Designing a minibinder against a PUM-HD domain-containing protein

The starting design is an 82-residue helical minibinder, and the prediction cannot settle on how it sits against its target, a PUM-HD domain-containing protein from Pentapetalae. Every structure and outcome here is computed, with designs judged at the modelled interface, and nothing is measured.

Target sequence: MEEIMSTVSMLAQDQYGNYVIQHVLEHGKPDERTVIITELAGKIVQMSQQKFASNVVEKCLTFGGPEERELLVNEMLGTTDENEPLQAMMKDQFANYVVQKVLETCDDQQRELILTRIKVHLNALKKYTYGKHIVARVEKLVAAGERRSLQSMNQPQVA

Starting binder sequence: SDDDDERARRFWRLMFVVARIIVLMRRGLVTEEIEEAAEEAVEEAEEVLEEEDVEEADRELIAALLEILEELLRERRRRRRQ

This is the structural model for those sequences.
């Protein structure tokens, strides 16, 4: 297993290896998923910005357990207010889809934290010449996340 | 249960070994040691494919990786002959 841990990061970024990692995340045992997710922890922001590894991160969020998702979300939020991983991720061609996956899979407390942080970055994003496309994408993320949060708080399922 | 867990671990170790060898060979990082490991992995993968209790998704993945690995080995052998 330690040999596998040393190669997880390499395979996740590979045009062929990423499929093996995704396969284990979907079909593997819980302890095998934990090994993969633990190895990628600390690297999630970086991996989310990579063409092949971004798909692996989405699968970590989809198939990981609550504790594992919390670990990944906390990394995206950063440890201090000077660490702005979400801003980099929202601007990135691959990582913005990871942020959308987070909003689909996280619990209500984490979703509120993420949405609050995203709204702070919307003001900063208005300064960039790429404006409309980046802002529209981020606003779509916020709208989708708010819709999900409202559904889980107080709206019953349609009878 | 214990036998299923051990089989699953062996299968995943094989898959990661095969994938790692493919990555290294495609990047041109081929040593005699890596070639030998690749040939051993082909044999082990073929044994796994003959097992009746392998799930279809797992069988499809290992078969696809085996085809890639075998092609890389054939290309390596052609280059050595020239």
């Amino acid at each position: 297993m330690e040999e596998i841990m040393s190669t997880v990061s390499m395979l996740a970024q590979d045009q062929y290896g990423n499929y093996v990692i995704q396969h284990v995340l979907e079909h593997g045992k819980p302890d095998e998923r934990t090994v993969i997710i633990t190895e990628l922890a600390g690297k999630i922001v970086q991996m989310s910005q990579q063409k092949f590894a971004s798909n692996v991160v989405e699968k970590c969020l989809t198939f990981g357990g609550p504790e594992e998702r919390e670990l990944l979300v906390n990394e995206m939020l950063g440890t201090t207010d000077e660490n702005e991983p979400l801003q980099a991720m929202m601007k990135d061609q691959f990582a913005n889809y990871v942020v959308q996956k987070v909003l689909e899979t996280c619990d209500d407390q984490q979703r509120e934290l993420i949405l609050t942080r995203i709204k702070v970055h919307l003001n900063a994003l208005k300064k960039y010449t790429y404006g409309k496309h980046i802002v529209a994408r981020v606003e779509k993320l916020v709208a989708a996340g708010e819709r999900r949060s409202l559904q889980s708080m107080n709206q019953p399922q349609v009878a | 249960s214990d036998d299923d867990d051990e089989r699953a671990r062996r299968f995943w170790r094989l898959m990661f070994v095969v994938a790692r060898i493919i990555v290294l060979m495609r990047r041109g990082l081929v040593t005699e040691e890596i070639e030998e490991a690749a040939e051993e992995a082909v044999e082990e993968a073929e044994e796994v494919l003959e097992e009746e209790d392998v799930e279809e998704a797992d069988r499809e993945l290992i078969a696809a990786l085996l085809e890639i690995l075998e092609e890389l080995l054939r290309e390596r052998r052609r280059r050595r002959r020239q």

All substitutions are in the binder, and target residues are identified as such. Each variant is built from the best design so far, called the reference, and compared with it.

What happens with glutamine in place of Asp5 and tryptophan in place of Ala19, both in helix 1?

Result: The variant scores below the reference. It removes a charge and adds a large ring, but its placement remains uncertain, so contacts cannot explain the drop.

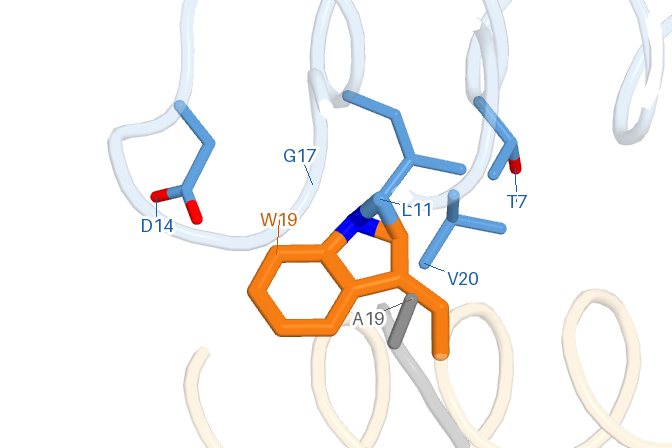
Tryptophan in place of Ala19 near target Thr7, Leu11 and Val20, with the old side chain gray, the new one orange and target residues blue. Dashes in these pictures mark polar contacts in a single prediction; the text follows the consensus of the predictions, so the two can differ.

How does isoleucine in place of Leu65, in helix 3, fare?

Result: It is predicted to bind worse. Isoleucine branches closer to the backbone and suits a helix less well, which may matter, but neither design has a dependable position on the target.

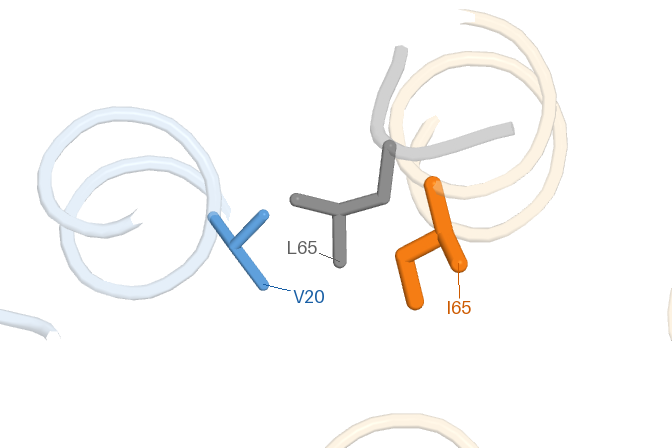
Isoleucine in place of Leu65 near target Val20, with the old binder overlaid on the new pose.

What about glycine in place of Ala8 and phenylalanine in place of Arg26, in helix 1?

Result: A weaker binder is expected. Glycine tends to loosen helices and phenylalanine removes a charge, but with the docking unresolved, neither can be singled out.

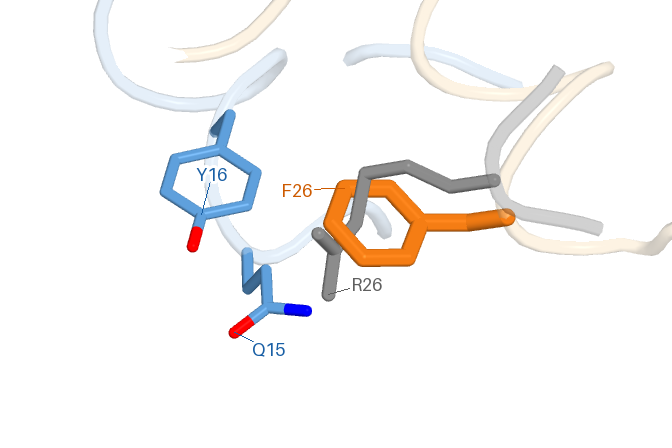
Phenylalanine in place of Arg26 near target Gln15 and Tyr16.

What follows from leucine in place of Arg20, in helix 1, and serine in place of Asp58, in helix 3?

Result: This pair scores below the reference. Two charged side chains become neutral, and there is still no reliable interface to interpret.

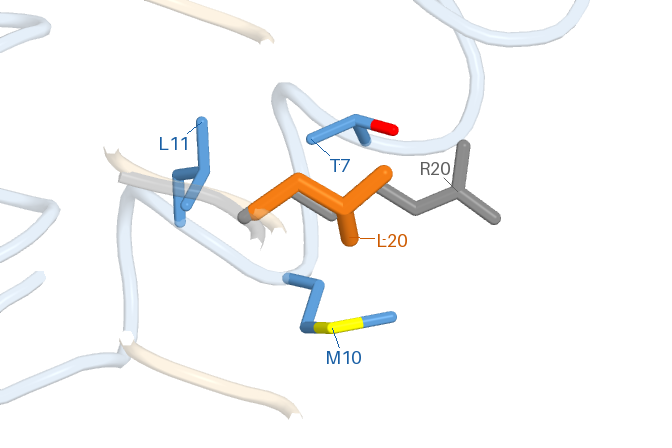
Leucine in place of Arg20 near target Thr7, Met10 and Leu11.

What does isoleucine in place of Arg20 do alone?

Result: Predicted binding is worse. Arginine's length or charge may be useful here, although the binder's placement is too uncertain to say why.

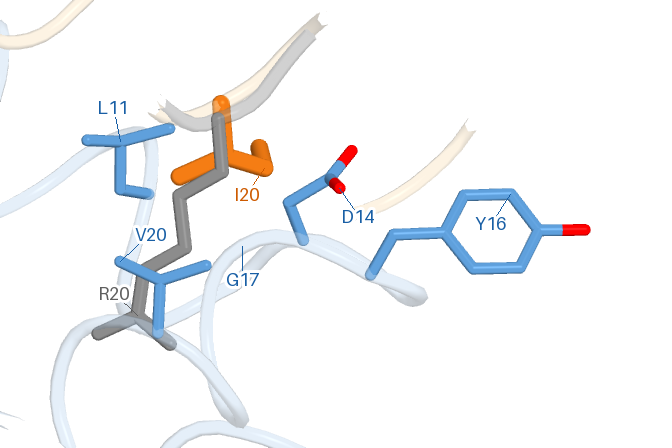
Isoleucine in place of Arg20 near target Leu11, Asp14 and Tyr16, with the old binder overlaid.

How do histidine in place of Arg20 and leucine in place of Arg26 compare?

Result: The variant is expected to be a weaker binder, and again finds no settled position. All the replacements for Arg20 so far accompany a drop, though only isoleucine is tested alone.

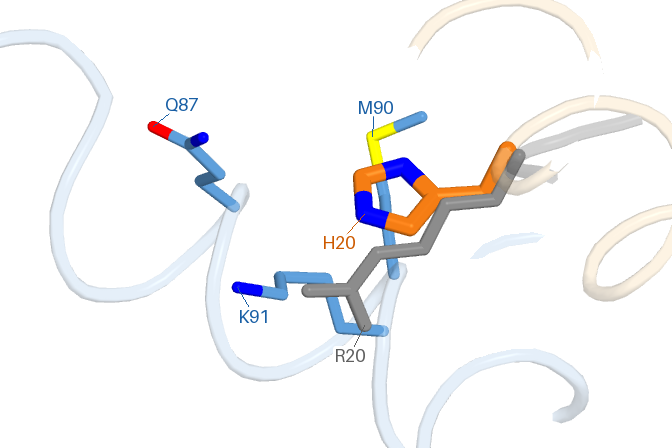
Histidine in place of Arg20 near target Gln87, Met90 and Lys91, with the old binder overlaid.

What is the effect of arginine in place of Val23, in helix 1?

Result: It scores below the reference. A compact hydrophobic side chain becomes long and charged, but no trustworthy contacts account for the loss.

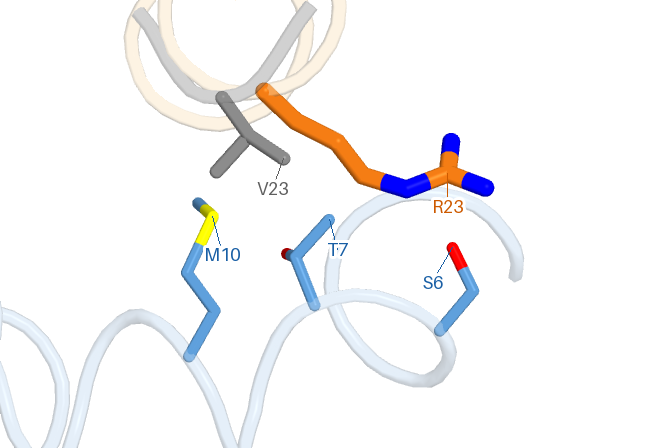
Arginine in place of Val23 near target Ser6, Thr7 and Met10, with the old binder overlaid.

What about tryptophan in place of Asp5 and methionine in place of Ala19?

Result: These are predicted to bind worse, with the docking still undefined. Both variants that neutralize Asp5 and enlarge Ala19 fall behind, and the two effects cannot be separated.

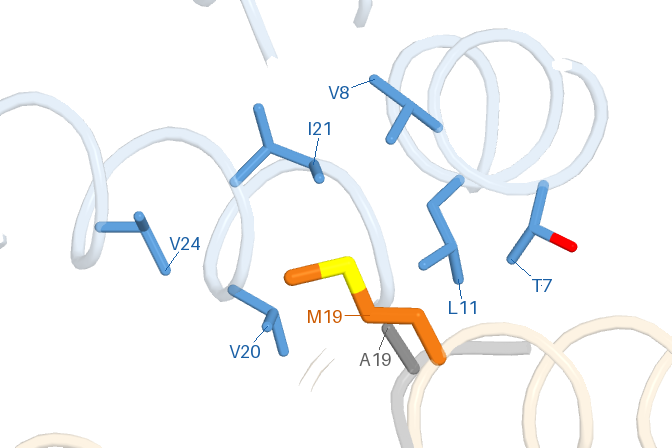
Methionine in place of Ala19 near target Leu11, Val20 and Ile21, with the old binder overlaid.

How does lysine in place of Arg26 fare?

Result: The variant scores about level with the reference. Lysine keeps a long, positive side chain, and the placement stays uncertain.

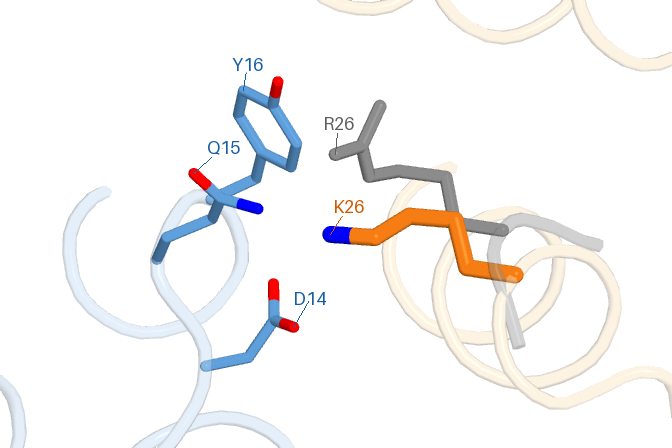
Lysine in place of Arg26 near target Asp14, Gln15 and Tyr16.

What happens with glutamate in place of Ala8?

Result: Predicted binding is essentially unchanged. Glutamate is comfortable in a helix, but brings no defined interface. The starting design remains the reference.

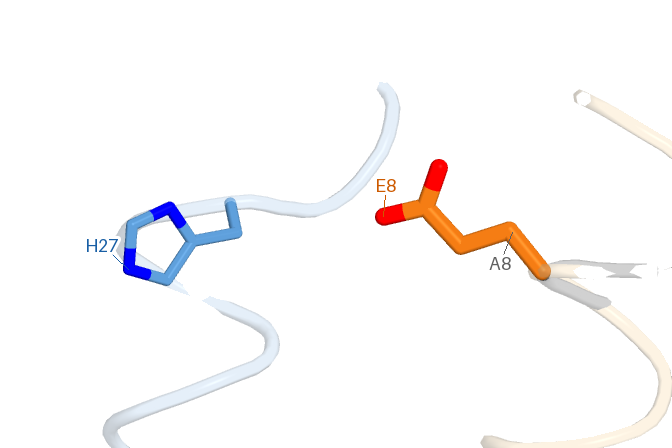
Glutamate in place of Ala8 near target His27, with the old binder overlaid.

What does phenylalanine in place of Ala64, in helix 3, do?

Result: The variant scores far above the reference. The binder now takes a defined position, with Phe64 lying against the target's Tyr16 and Tyr19. Alanine offers only a methyl group, whereas a broad aromatic ring can cover tyrosine side chains, which probably anchors the helix. This variant becomes the reference.

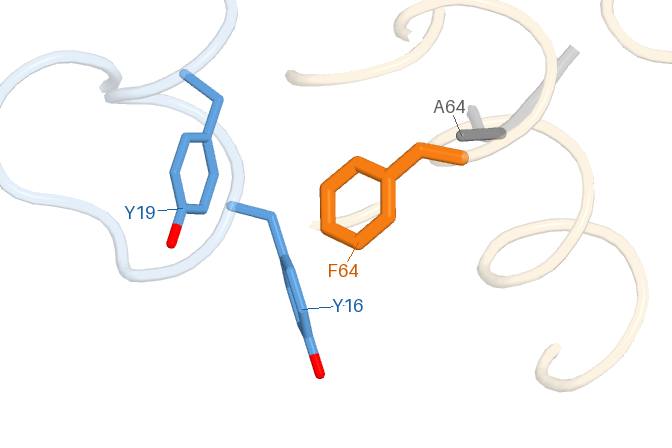
Phenylalanine in place of Ala64 near target Tyr16 and Tyr19.

What follows from leucine in place of Arg9, in helix 1?

Result: It is expected to bind about equally well. Arg9 only grazes the target's acidic Asp31 and Glu32, and leucine makes no lasting contact, so little seems to be lost. Arg9 stays.

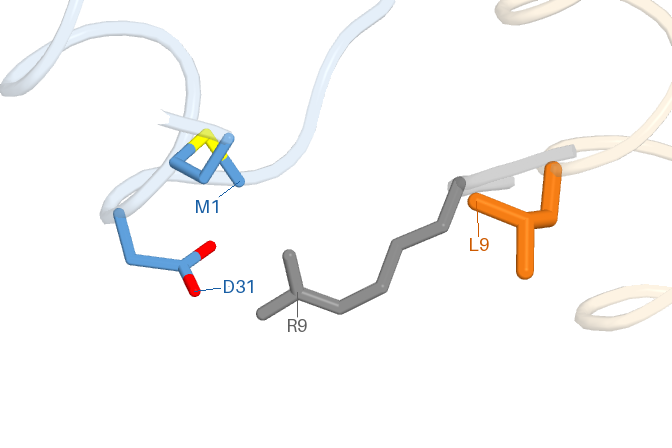
Leucine in place of Arg9 near target Met1 and Asp31.

How do alanine in place of Val17, in helix 1, and valine in place of Ile34, in helix 2, compare?

Result: A stronger binder is expected. Neither position holds a contact with the target before or after, so contacts do not explain the gain. The smaller side chains may adjust the binder's own fold, but neither can take the credit alone. Both enter the reference.

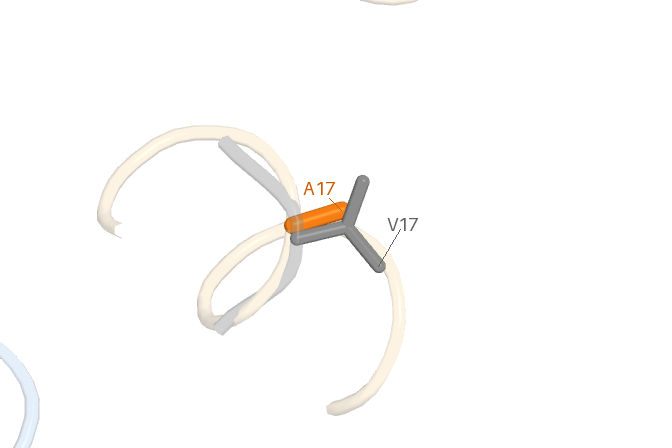
Alanine in place of Val17, with no target residue close enough to draw.

What is the effect of phenylalanine in place of Leu65?

Result: The variant is predicted to bind much worse. Leu65 just brushes the target's Tyr16 and Val20, while Phe65 presses against both and its neighbor Phe64 loses the target's Tyr19. The ring may disturb the fit of helix 3 despite its added contact. With the earlier isoleucine result, this suggests that leucine's particular shape matters.

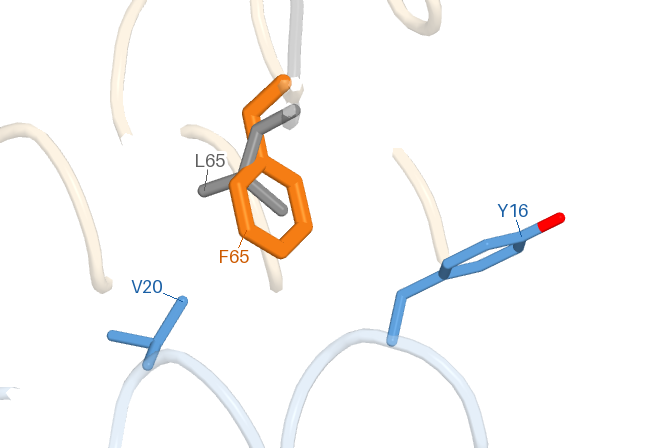
Phenylalanine in place of Leu65 near target Tyr16 and Val20.

What about valine in place of Arg27, in helix 1, and asparagine in place of Leu61, in helix 3?

Result: This pair scores far below the reference. Valine loses Arg27's faint contact with the target's Met10. Leu61 rests against the target's Tyr19 and His23, whereas Asn61 makes a hydrogen bond to His23. The binder also moves, breaking the Asp5 salt bridge to target Lys29, the Trp12 hydrogen bond to target Glu32 and the Phe16 contact with target Leu11. A polar bond may be poor compensation for hydrophobic packing, though neither substitution is tested alone.

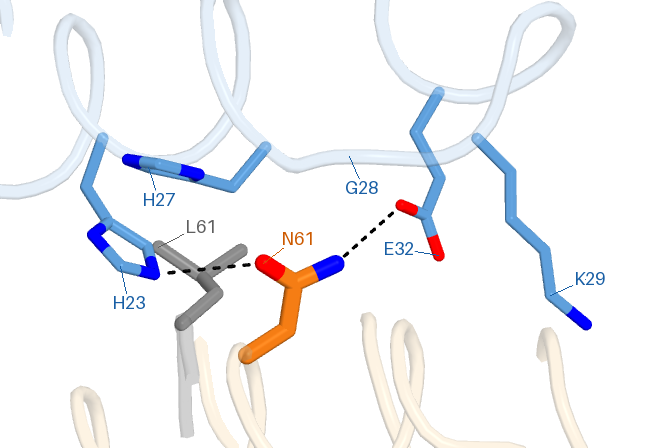
Asparagine in place of Leu61 near target His23 and His27, with the old binder overlaid.

How does histidine in place of Trp12, in helix 1, fare?

Result: It is predicted to bind better. Like tryptophan, histidine sits against the target's Val24 and Glu32 and hydrogen-bonds to Glu32. Elsewhere, Arg9 gains contact with target Lys29 and a salt bridge to target Asp31, and Leu61 reaches target Val20. The smaller ring may let the binder settle more closely. Phe64 loses target Tyr19 here too, so that contact appears dispensable. His12 joins the reference.

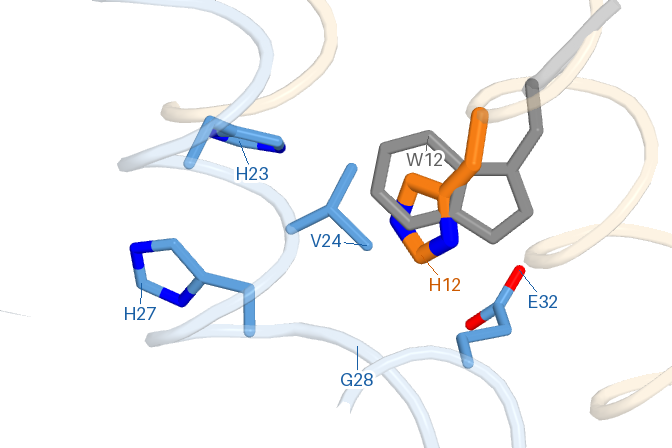
Histidine in place of Trp12 near target Val24, His27 and Glu32.

What happens with valine in place of Asp58 and isoleucine in place of Leu65?

Result: A much weaker binder is expected. Valine cannot make Asp58's hydrogen bond to the target's His23, and isoleucine loses Leu65's contact with the target's Val20. The binder repositions, and both Asp5 and Arg9 leave target Lys29. New contacts, from Phe11 to target His23, Phe16 to target Met1 and Ala19 to target Ile4, apparently do not compensate. Either substitution could contribute.

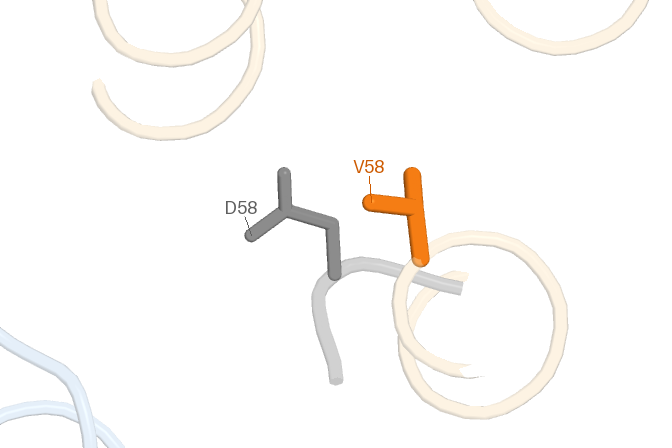
Valine in place of Asp58, with the old binder overlaid and no target residue close enough to draw.

What follows from histidine in place of Phe16, in helix 1, and leucine in place of Ala57, in helix 3?

Result: The variant scores far below the reference. Phe16 nestles among the target's Ile4, Leu11, Val20, Ile21, Val24 and Ile36, and Ala57 touches the target's His27. After the change, the binder has no dependable position. Histidine is probably too polar for that hydrophobic patch, although leucine may also crowd His27.

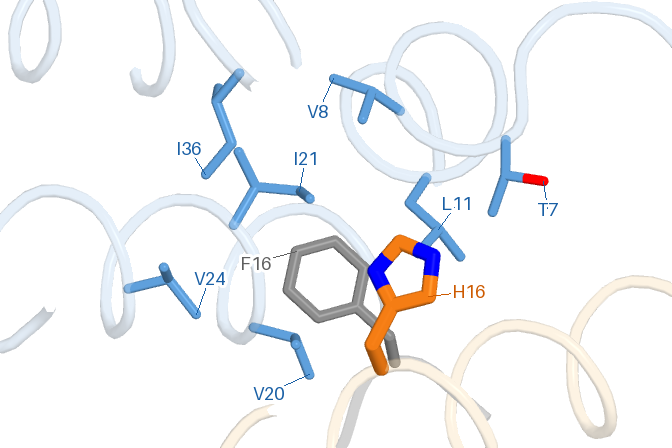
Histidine in place of Phe16 near target Leu11, Val20, Ile21, Val24 and Ile36.

The best design overall carries His12, Ala17, Val34 and Phe64. It scores far above the start, and its interface is predicted with confidence.

Final binder sequence: SDDDDERARRFHRLMFAVARIIVLMRRGLVTEEVEEAAEEAVEEAEEVLEEEDVEEADRELIAFLLEILEELLRERRRRRRQ

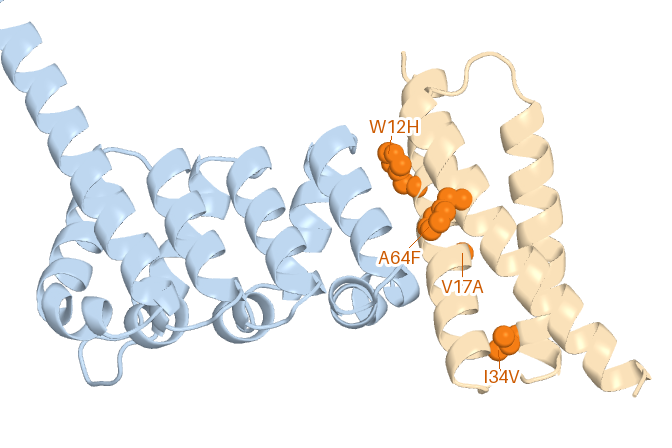
The whole final complex, with the target pale blue, the binder pale orange and side chains that differ from the start as orange spheres.

The predictions favor a binder that presents helices 1 and 3 to the target's hydrophobic and aromatic surface. Phe16 fills the patch around target Leu11, Val20, Ile21 and Val24, with Met15 and Ala19 nearby. An aromatic ring at position 64, meeting target Tyr16 alongside Arg26 and Ile68, gives the clearest gain. Leucines at 61 and 65 cover target Val20.

Around this center, the predictions favor histidine over tryptophan at 12, bonding to target Glu32, and retain Asp58 for target His23 and Asp5 for target Lys29. Arg9 pairs with target Asp31, though it is replaceable in an earlier reference. Arg20 and Val23, both beside target Met10, are best kept, as is the pairing of Ala17 and Val34.

The predictions discourage phenylalanine or isoleucine at 65, isoleucine at 20 and arginine at 23. Less certainly, because the evidence comes from paired substitutions, they argue against polar side chains at 16 or 61, bulk at 19 or 57, and removing the acidic groups at 5 or 58.